Mutational analysis of a minibinder against a clostridial PemK-like, MazF-like toxin

A glutamate, met at once by an arginine, a histidine and a phenylalanine of the starting binder, marked the site studied here. It lay on an acid-rich helix of the target, the PemK-like, MazF-like toxin of a type II toxin-antitoxin system from Clostridia. All structures and effects on binding were predicted computationally, and none was measured in the laboratory.

The target sequence was: MSDKNEVTAPYRSLQLYDIREFEVGEAYYIKDELIRIPTIDRSTEERNYHPGRRVVIAHNSNLNADPTWPLVHVAPLSHRVDLMRETDIEVTTNPDDGDGVAVDSIIQLALVQPVLKVDLERKVGKLSREKIAEMLALQEDMLLGEVEPLEE

The starting minibinder, of 74 residues, was: QRERLLRSTMQRAAQRHGIPLRAIVDAFNESRDVEEFDARMKAMARAQGVDIESPEFKFHLQILSLFNEAALAQ

Folding the sequences together gives this model.
Amino acid sequence: MSDKNEVTAPYRSLQLYDIREFEVGEAYYIKDELIRIPTIDRSTEERNYHPGRRVVIAHNSNLNADPTWPLVHVAPLSHRVDLMRETDIEVTTNPDDGDGVAVDSIIQLALVQPVLKVDLERKVGKLSREKIAEMLALQEDMLLGEVEPLEE
Amino acid sequence: QRERLLRSTMQRAAQRHGIPLRAIVDAFNESRDVEEFDARMKAMARAQGVDIESPEFKFHLQILSLFNEAALAQ
Repeated sequence: MSDKNEVTAPYRSLQLYDIREFEVGEAYYIKDELIRIPTIDRSTEERNYHPGRRVVIAHNSNLNADPTWPLVHVAPLSHRVDLMRETDIEVTTNPDDGDGVAVDSIIQLALVQPVLKVDLERKVGKLSREKIAEMLALQEDMLLGEVEPLEE
Repeated sequence: QRERLLRSTMQRAAQRHGIPLRAIVDAFNESRDVEEFDARMKAMARAQGVDIESPEFKFHLQILSLFNEAALAQ
């Protein structure tokens, strides 16, 4: 009898279990190709990927600590502070903050998206209390439709 | 932007939980540490019949307490 059924082989190649507990405001490194940026991705067939991208854990969730739940929502950091929108949080680099922000950056809350926990590499830091509060408050504004446009 | 987000969160907490905005502002400015601020916020919410273990109250308290800790550290 042939046993050519490989139904379980793709499942074995996925390492979705992750014992780490992810807290809102923690910063991690991830391969840049795993982060979608729809405006760039739509207009360019080949995006200029960086070697990696810093992201921050954007949501409170009890699922962040559940090792069998494979996803976490993150906001990417961008050094393009000149592109700041009303949904972005600016973070100025300060080595004493321990937030893993190497250059002046924006936290792009409009790009909050799911990633696999296992794809998050080493923790690079954690946002300050103030920046965590700003990030959570602005996301509530976004959910309620209360974000004000930037003046031009 | 910090000041606008703090104010906006205080206003939402006041409206949602029935706590006078001035009382939240006073608790924020008068508290000597975050534990005092948390206790005052919980007491004011309880006086309004709010379940202080509810996710919505906990969320607003989380944001305001983080801002309070940051302000007190300066």

The binder reached this glutamate, Glu140, with its first and fourth helices. From helix 1, Arg2, Arg4, Ser8 and Arg12 met the target's acidic side chains, while Leu5 lay against its Glu134, Ala137 and Leu138. From helix 4, Phe59, Ile63, Leu66, Phe67 and Ala70 covered the target from Arg129 to Glu140, including a nonpolar strip of Ile132, Ala133, Leu136 and Ala137. Each design was made from the best one so far, the incumbent, and compared with it.

The Leu5→Met variant, set against the incumbent, was predicted to be a much weaker binder. In helix 1, methionine still touched the target's Glu134 and Leu138 but not Ala137, whose backbone also lost its hydrogen bond from binder Arg12. The particular shape of leucine may have filled this spot better than a longer, more flexible chain could.

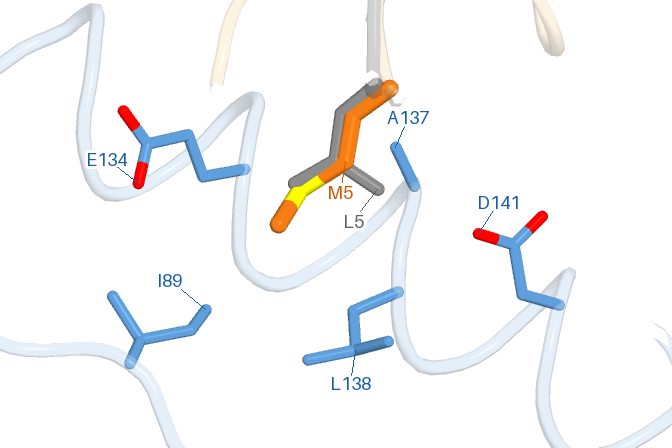
Leu5→Met beside target Glu134, Ala137 and Leu138, with the old side chain in gray, the new one in orange and target residues in blue. Dashes in these pictures mark polar contacts in a single prediction; the text counts only contacts that most of the models share.

Against the target, the Arg4→Lys/Ile63→Val/Glu69→Ala design was predicted to perform about on par with the incumbent, and it was not retained. Lys4 exchanged a salt bridge with target Asp141 for a hydrogen bond to the backbone of target Pro149. In helix 4, the shorter Val63 gave up target Ala137, while Ala69 stayed against Arg129. Binder Gln1 gained a hydrogen bond to the target's Asp88 backbone and Arg12 lost its bond to Ala137, so gains and losses perhaps balanced.

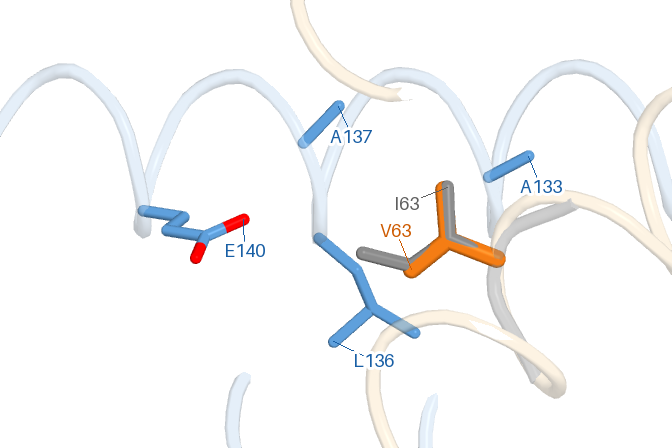
Ile63→Val with target Ala133, Leu136, Ala137 and Glu140.

In the Ser8→Thr/Ala13→Val/Phe59→Arg design, the binder's modelled hold on the target was far weaker. Thr8 lacked serine's hydrogen bond to target Asp141, and position 13 remained outside the interface. Arg59 formed a salt bridge with target Glu140 but no longer covered Leu136. The binder's Arg4, Arg12 and Ile63 also lost contacts, although Gln1 bonded to the target's Asp88 backbone. An added charge pair apparently could not repay these losses.

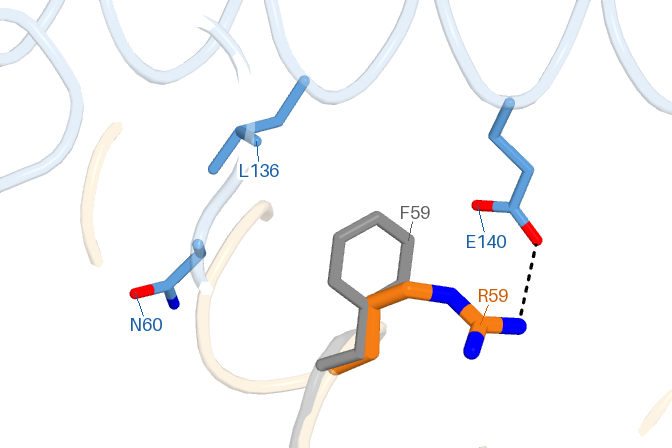
Phe59→Arg with target Asn60, Leu136 and Glu140.

Arg2→Asn/Arg4→Asn/Ala73→Gln was predicted to disfavor complex formation strongly. The helix 1 arginines had formed salt bridges with target Glu130 and Asp141. Asn2 instead hydrogen-bonded to Glu130 and rested on Glu134, whereas Asn4 only grazed target Glu148. Position 73 stayed peripheral, and binder Arg12 lost its backbone bond. Losing the positive charge at position 4, which lysine had preserved, was a plausible cause, though no single mutation could be blamed.

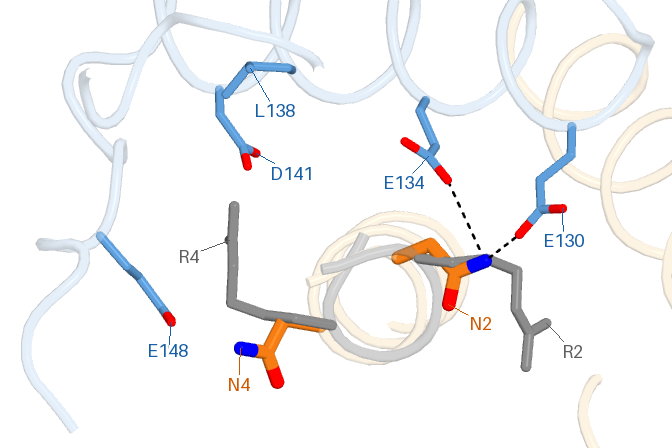
Arg2→Asn/Arg4→Asn with target Glu130, Glu134, Asp141 and Glu148.

Per the model, Leu5→Ile/Glu69→Asp/Ala73→Lys probably impaired recognition of the target severely. Leu5 had nestled beside target Ala137 and Leu138, and Glu69 against Arg129, but the variant could not be placed reliably, so its contacts were unknown. Isoleucine and aspartate both favor helices less than the residues they replaced, which may have contributed.

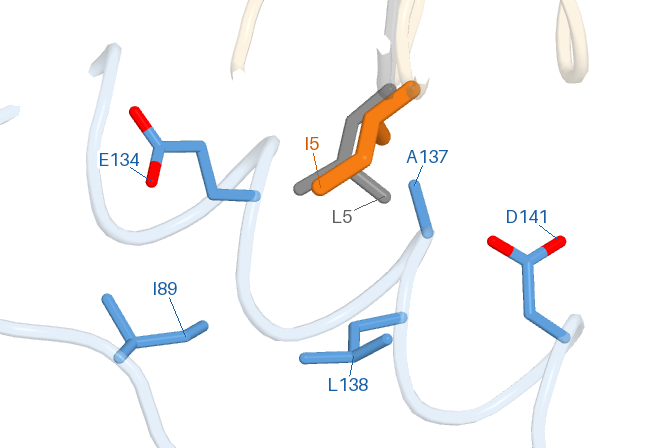
Leu5→Ile with target Ile89, Glu134, Ala137 and Leu138.

The Ala70→Pro variant was computed to be a far weaker binder than the incumbent. Alanine had rested against target Glu130, whereas proline made no lasting contact. Because proline lacks the amide hydrogen that a helix needs, it may also have distorted the end of helix 4.

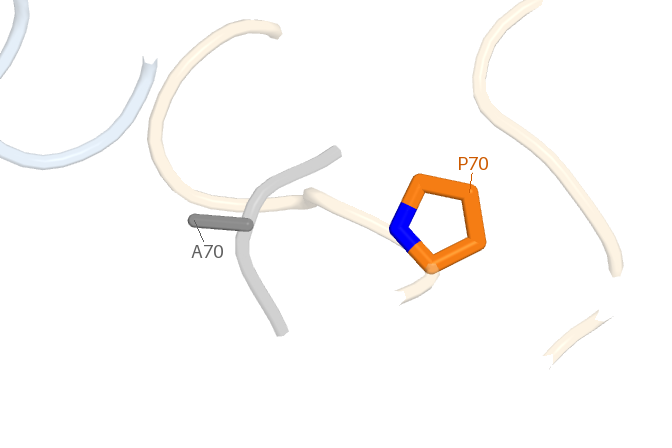
Ala70→Pro, with the old binder superimposed on the new pose and no target residue near enough to be drawn.

The Gln1→Arg/Ile63→Val/Leu66→Ile design performed much worse than the incumbent in the prediction. At the binder's amino terminus, Arg1 turned a glancing contact into hydrogen bonds with the target backbone at Glu86 and Asp88, but Arg4 lost its salt bridge. Val63 kept only target Leu136, and Ile66 traded target Ile132 for Glu130. Thinner coverage of the nonpolar strip may have mattered, although Val63 had been tolerated earlier in other company.

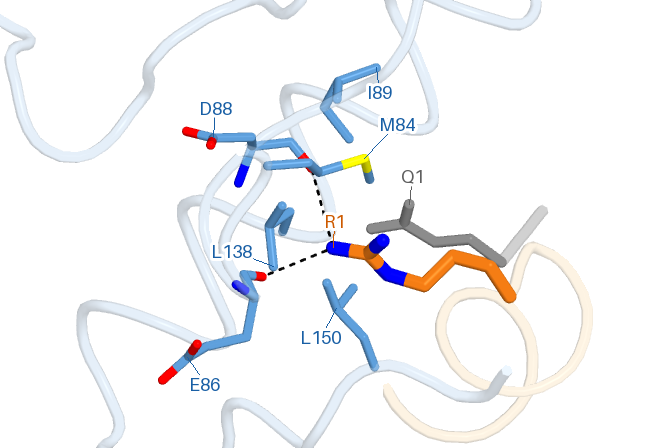
Gln1→Arg with target Met84, Glu86, Asp88 and Ile89.

With Gln1→Arg/Ser8→Lys/Phe67→Met, the binder's predicted hold on the target was weaker. Arg1 bonded to the target's Asp88 backbone, and Lys8 replaced serine's hydrogen bond with salt bridges to target Asp141 and Glu148 and a bond to the Glu146 backbone. Met67 kept phenylalanine's partners. However, binder Arg4 lost its bridge to Asp141, and Arg12 settled against that aspartate while releasing the Ala137 backbone. The lysine may have competed with its neighbors for the same acid.

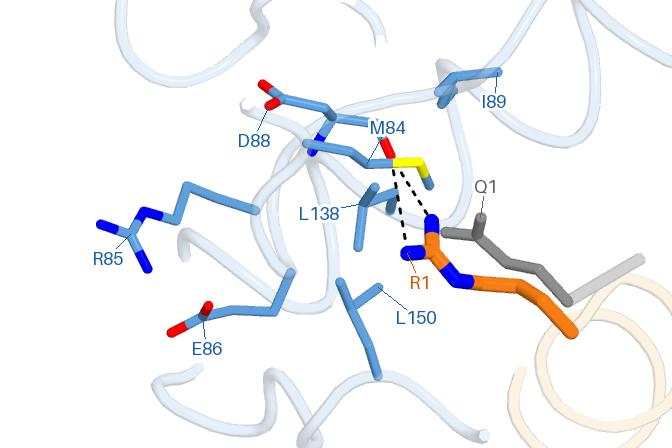
Gln1→Arg with target Met84, Arg85, Glu86 and Asp88.

Phe59→Asp/His60→Gln/Ile63→Leu was expected to disfavor complex formation heavily. The original helix 4 residues had covered target Ala133, Leu136 and Ala137 and hydrogen-bonded to Glu140; for their replacements, no trustworthy arrangement emerged. An aspartate facing Glu140 could have brought repulsion as well as a loss of nonpolar surface, but its share was not isolated.

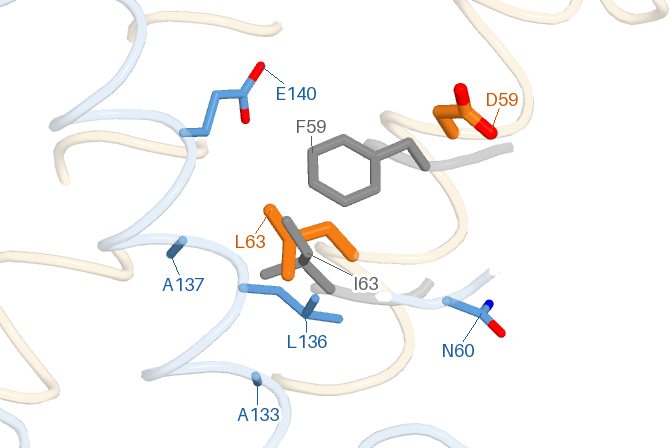
Phe59→Asp/Ile63→Leu with target Ala133, Leu136, Ala137 and Glu140.

According to the model, Gln1→Tyr probably caused a large loss of target recognition. The terminal glutamine had only brushed the target around Met84, Asp88 and Ile89, and tyrosine found no stable partner. Binder Arg12 lost its bond to the target's Ala137 backbone, but that had also happened in a neutral design, so the contacts did not explain the result.

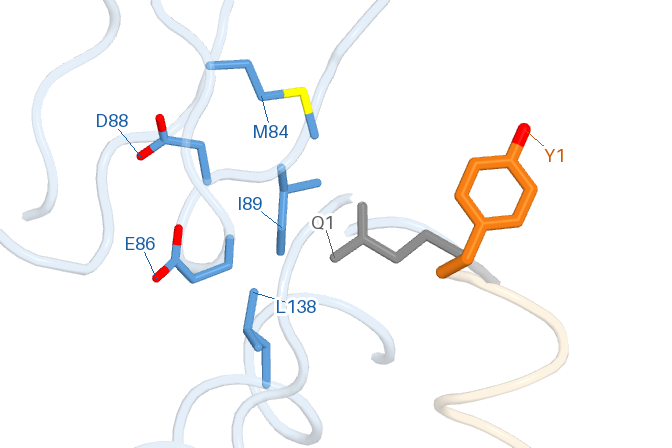
Gln1→Tyr with target Met84, Glu86, Asp88 and Ile89.

Set against the incumbent, the Phe67→Tyr variant was a much weaker predicted binder. The helix 4 ring still lay on target Ala133 and Glu134 and now reached Glu130, while binder Arg12 again lost its backbone bond. These shifts hardly accounted for the decline, though the added hydroxyl might have been costly to withdraw from water.

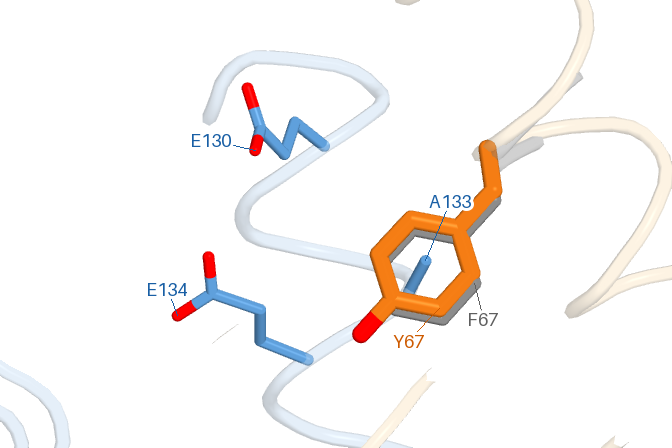
Phe67→Tyr with target Glu130, Ala133 and Glu134.

Against the target, Leu66→Phe/Glu69→Ala/Ala73→Asp was modelled as performing about as well as the incumbent, which stayed in place. Phe66 retained target Arg129 and Ile132 but not Ala133. Ala69 scarcely reached Arg129, whereas Asp73 now formed a salt bridge with it, and binder Gln1 bonded to the target's Asp88 backbone. This end of helix 4 seemed able to accommodate a ring together with an acid moved one turn along.

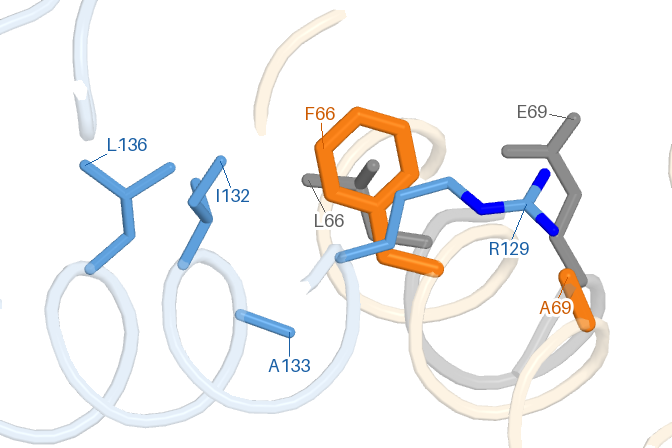
Leu66→Phe/Glu69→Ala with target Arg129, Ile132, Ala133 and Leu136.

In the Arg2→Glu/Leu5→Ile/His60→Ser design, the computed hold on the target was far weaker. The binding geometry was too uncertain for new contacts to be read. The mutations put an acid where arginine had paired with target Glu130, reshaped the side chain beside Leu138 and shortened one that had bonded to Glu140. Any of these could have been responsible.

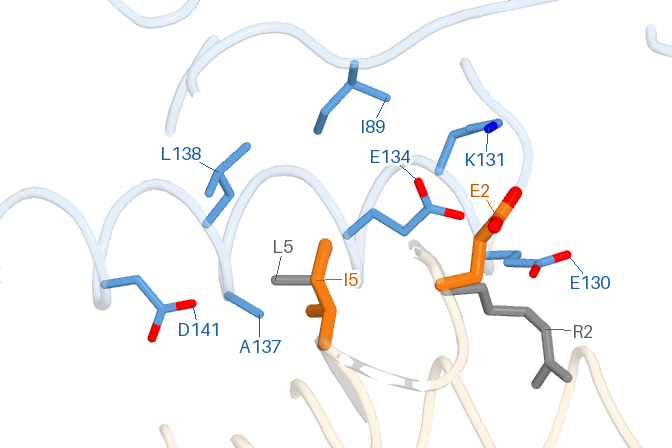
Arg2→Glu/Leu5→Ile with target Glu130, Glu134, Ala137 and Leu138.

Arg12→His/Phe59→Tyr/Ile63→Trp likely disfavored complex formation to a large degree, judging by the prediction. The original residues had converged from both helices on target Leu136, Ala137 and Glu140, and the variant gave no dependable complex. Tryptophan may have been too bulky for the place of isoleucine, but the design could not separate the three mutations.

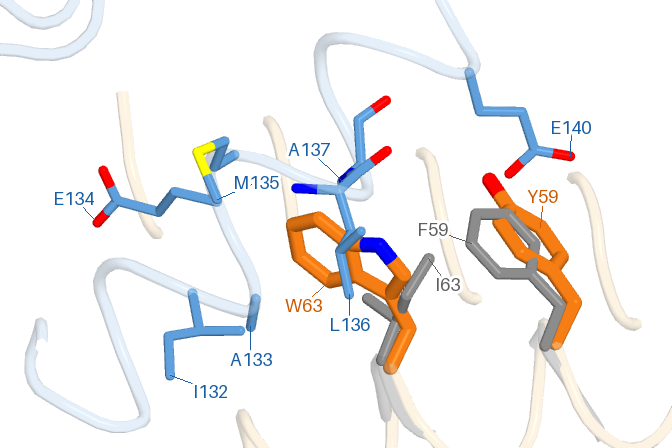
Phe59→Tyr/Ile63→Trp, with the variant superimposed on the earlier design's pose, beside target Ala133, Leu136, Ala137 and Glu140.

Per the model, Phe59→Ser probably impaired recognition of the target greatly. The phenyl ring in helix 4 had lain across target Leu136 and Glu140, and the small, polar serine kept hold of neither. As the mutation was made alone, it pointed to a need for nonpolar bulk at this position.

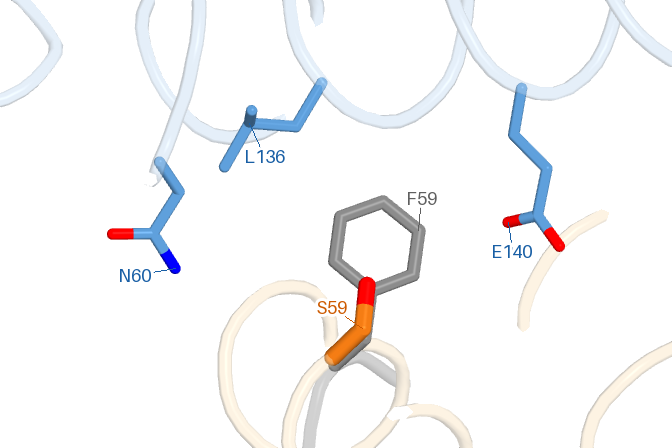
Phe59→Ser with target Asn60, Leu136 and Glu140.

The Arg2→Ser/Leu66→Tyr/Ala73→Met design, set against the incumbent, was predicted to be a stronger binder, and it became the new incumbent. Ser2 replaced the salt bridge to target Glu130 with hydrogen bonds to both Glu130 and Glu134. Tyr66 preserved leucine's contacts with target Arg129, Ile132 and Ala133. Met73 had no persistent partner, and binder Glu69 ceased to lie against Arg129. A small hydroxyl shared between the acids, or a broad ring that still reached Ala133, could have supplied the gain; neither was tested alone.

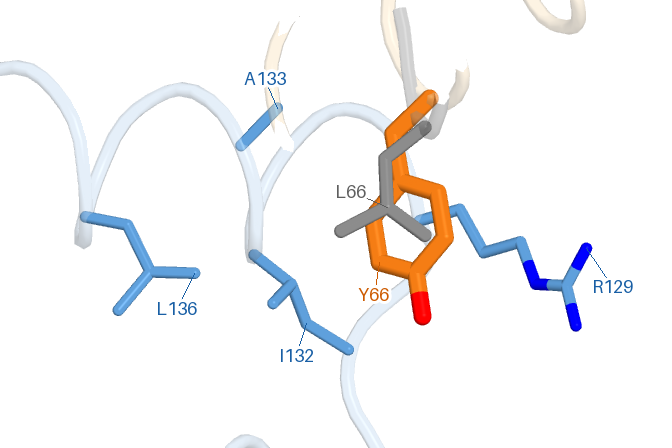
Leu66→Tyr with target Arg129, Ile132, Ala133 and Leu136.

Against the target, the Arg12→His variant was computed to perform better than the incumbent, and it took over in turn. In helix 1, arginine had formed salt bridges with target Glu140, Asp141 and Glu146 and bonded to the Ala137 backbone. Histidine gave these up, but hydrogen-bonded to Glu140 and Glu146 and rested against both of them and Leu144. A compact ring may have fitted here more snugly than a long, flexible chain. The result also suggested that the earlier design containing His12 had suffered from its helix 4 mutations, although the background differed.

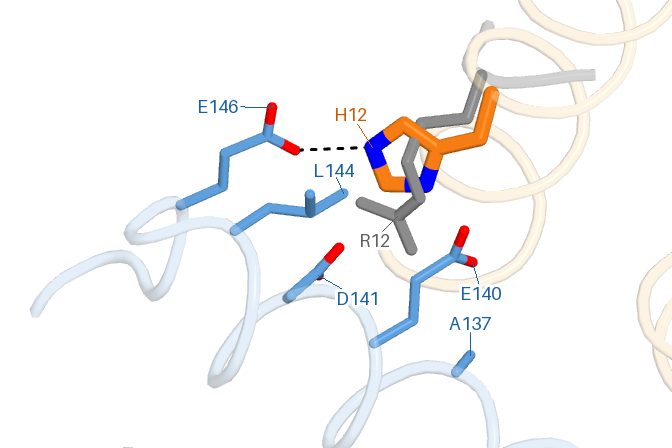
Arg12→His with target Ala137, Glu140, Asp141, Leu144 and Glu146.

In the Phe59→Gln variant, the binder's predicted hold on the target was far weaker. Glutamine stayed against target Leu136 but no longer covered Glu140, which also lost its hydrogen bond from binder His12. Farther off, binder Ser2 lost its bond to target Glu130, and Phe67 its contact with the same residue. The phenyl ring may therefore have helped to seat both helices.

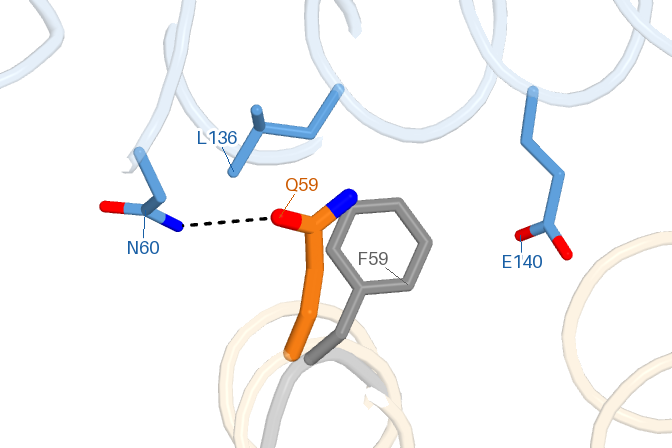
Phe59→Gln with target Asn60, Leu136 and Glu140.

The best design overall carried Arg2→Ser/Arg12→His/Leu66→Tyr/Ala73→Met. It was predicted to bind better than the starting minibinder, and its interface was modelled with confidence.

Its sequence was: QSERLLRSTMQHAAQRHGIPLRAIVDAFNESRDVEEFDARMKAMARAQGVDIESPEFKFHLQILSYFNEAALMQ

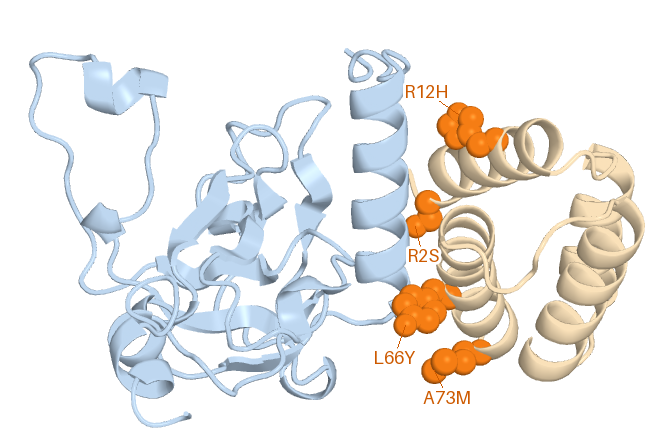
The whole final complex, with the target in pale blue, the binder in pale orange and the side chains that differ from the start as orange spheres.

Taken together, the predictions favored a binder that covered the nonpolar strip of the target helix with Leu5, Phe59, Ile63 and Phe67. Every design that replaced Leu5, Phe59 or Phe67 fared worse, and single mutations supported the preference at all three. Position 63 tolerated valine in only one of two settings. Position 66 accepted leucine or an aromatic ring over target Arg129 and Ile132, with tyrosine in the best design, and alanine suited position 70.

Around this core, the predictions favored compact hydrogen-bond donors facing the target's acids: binder Ser2 at Glu130 and Glu134, Ser8 at Asp141, His12 at Glu140 and Glu146, and His60 at Glu140. Of these, only His12 was shown to help on its own. At the rim of the final interface, binder Arg4 lay against target Glu148, Gln62 bonded to target Asn60, and Glu69 formed a salt bridge with target Arg129. The predictions argued against polar or charged side chains at position 59, methionine at 5, tyrosine at 1 or 67, and proline at 70. Despite the acidity of the site, they did not reward added salt bridges that came at the cost of existing contacts.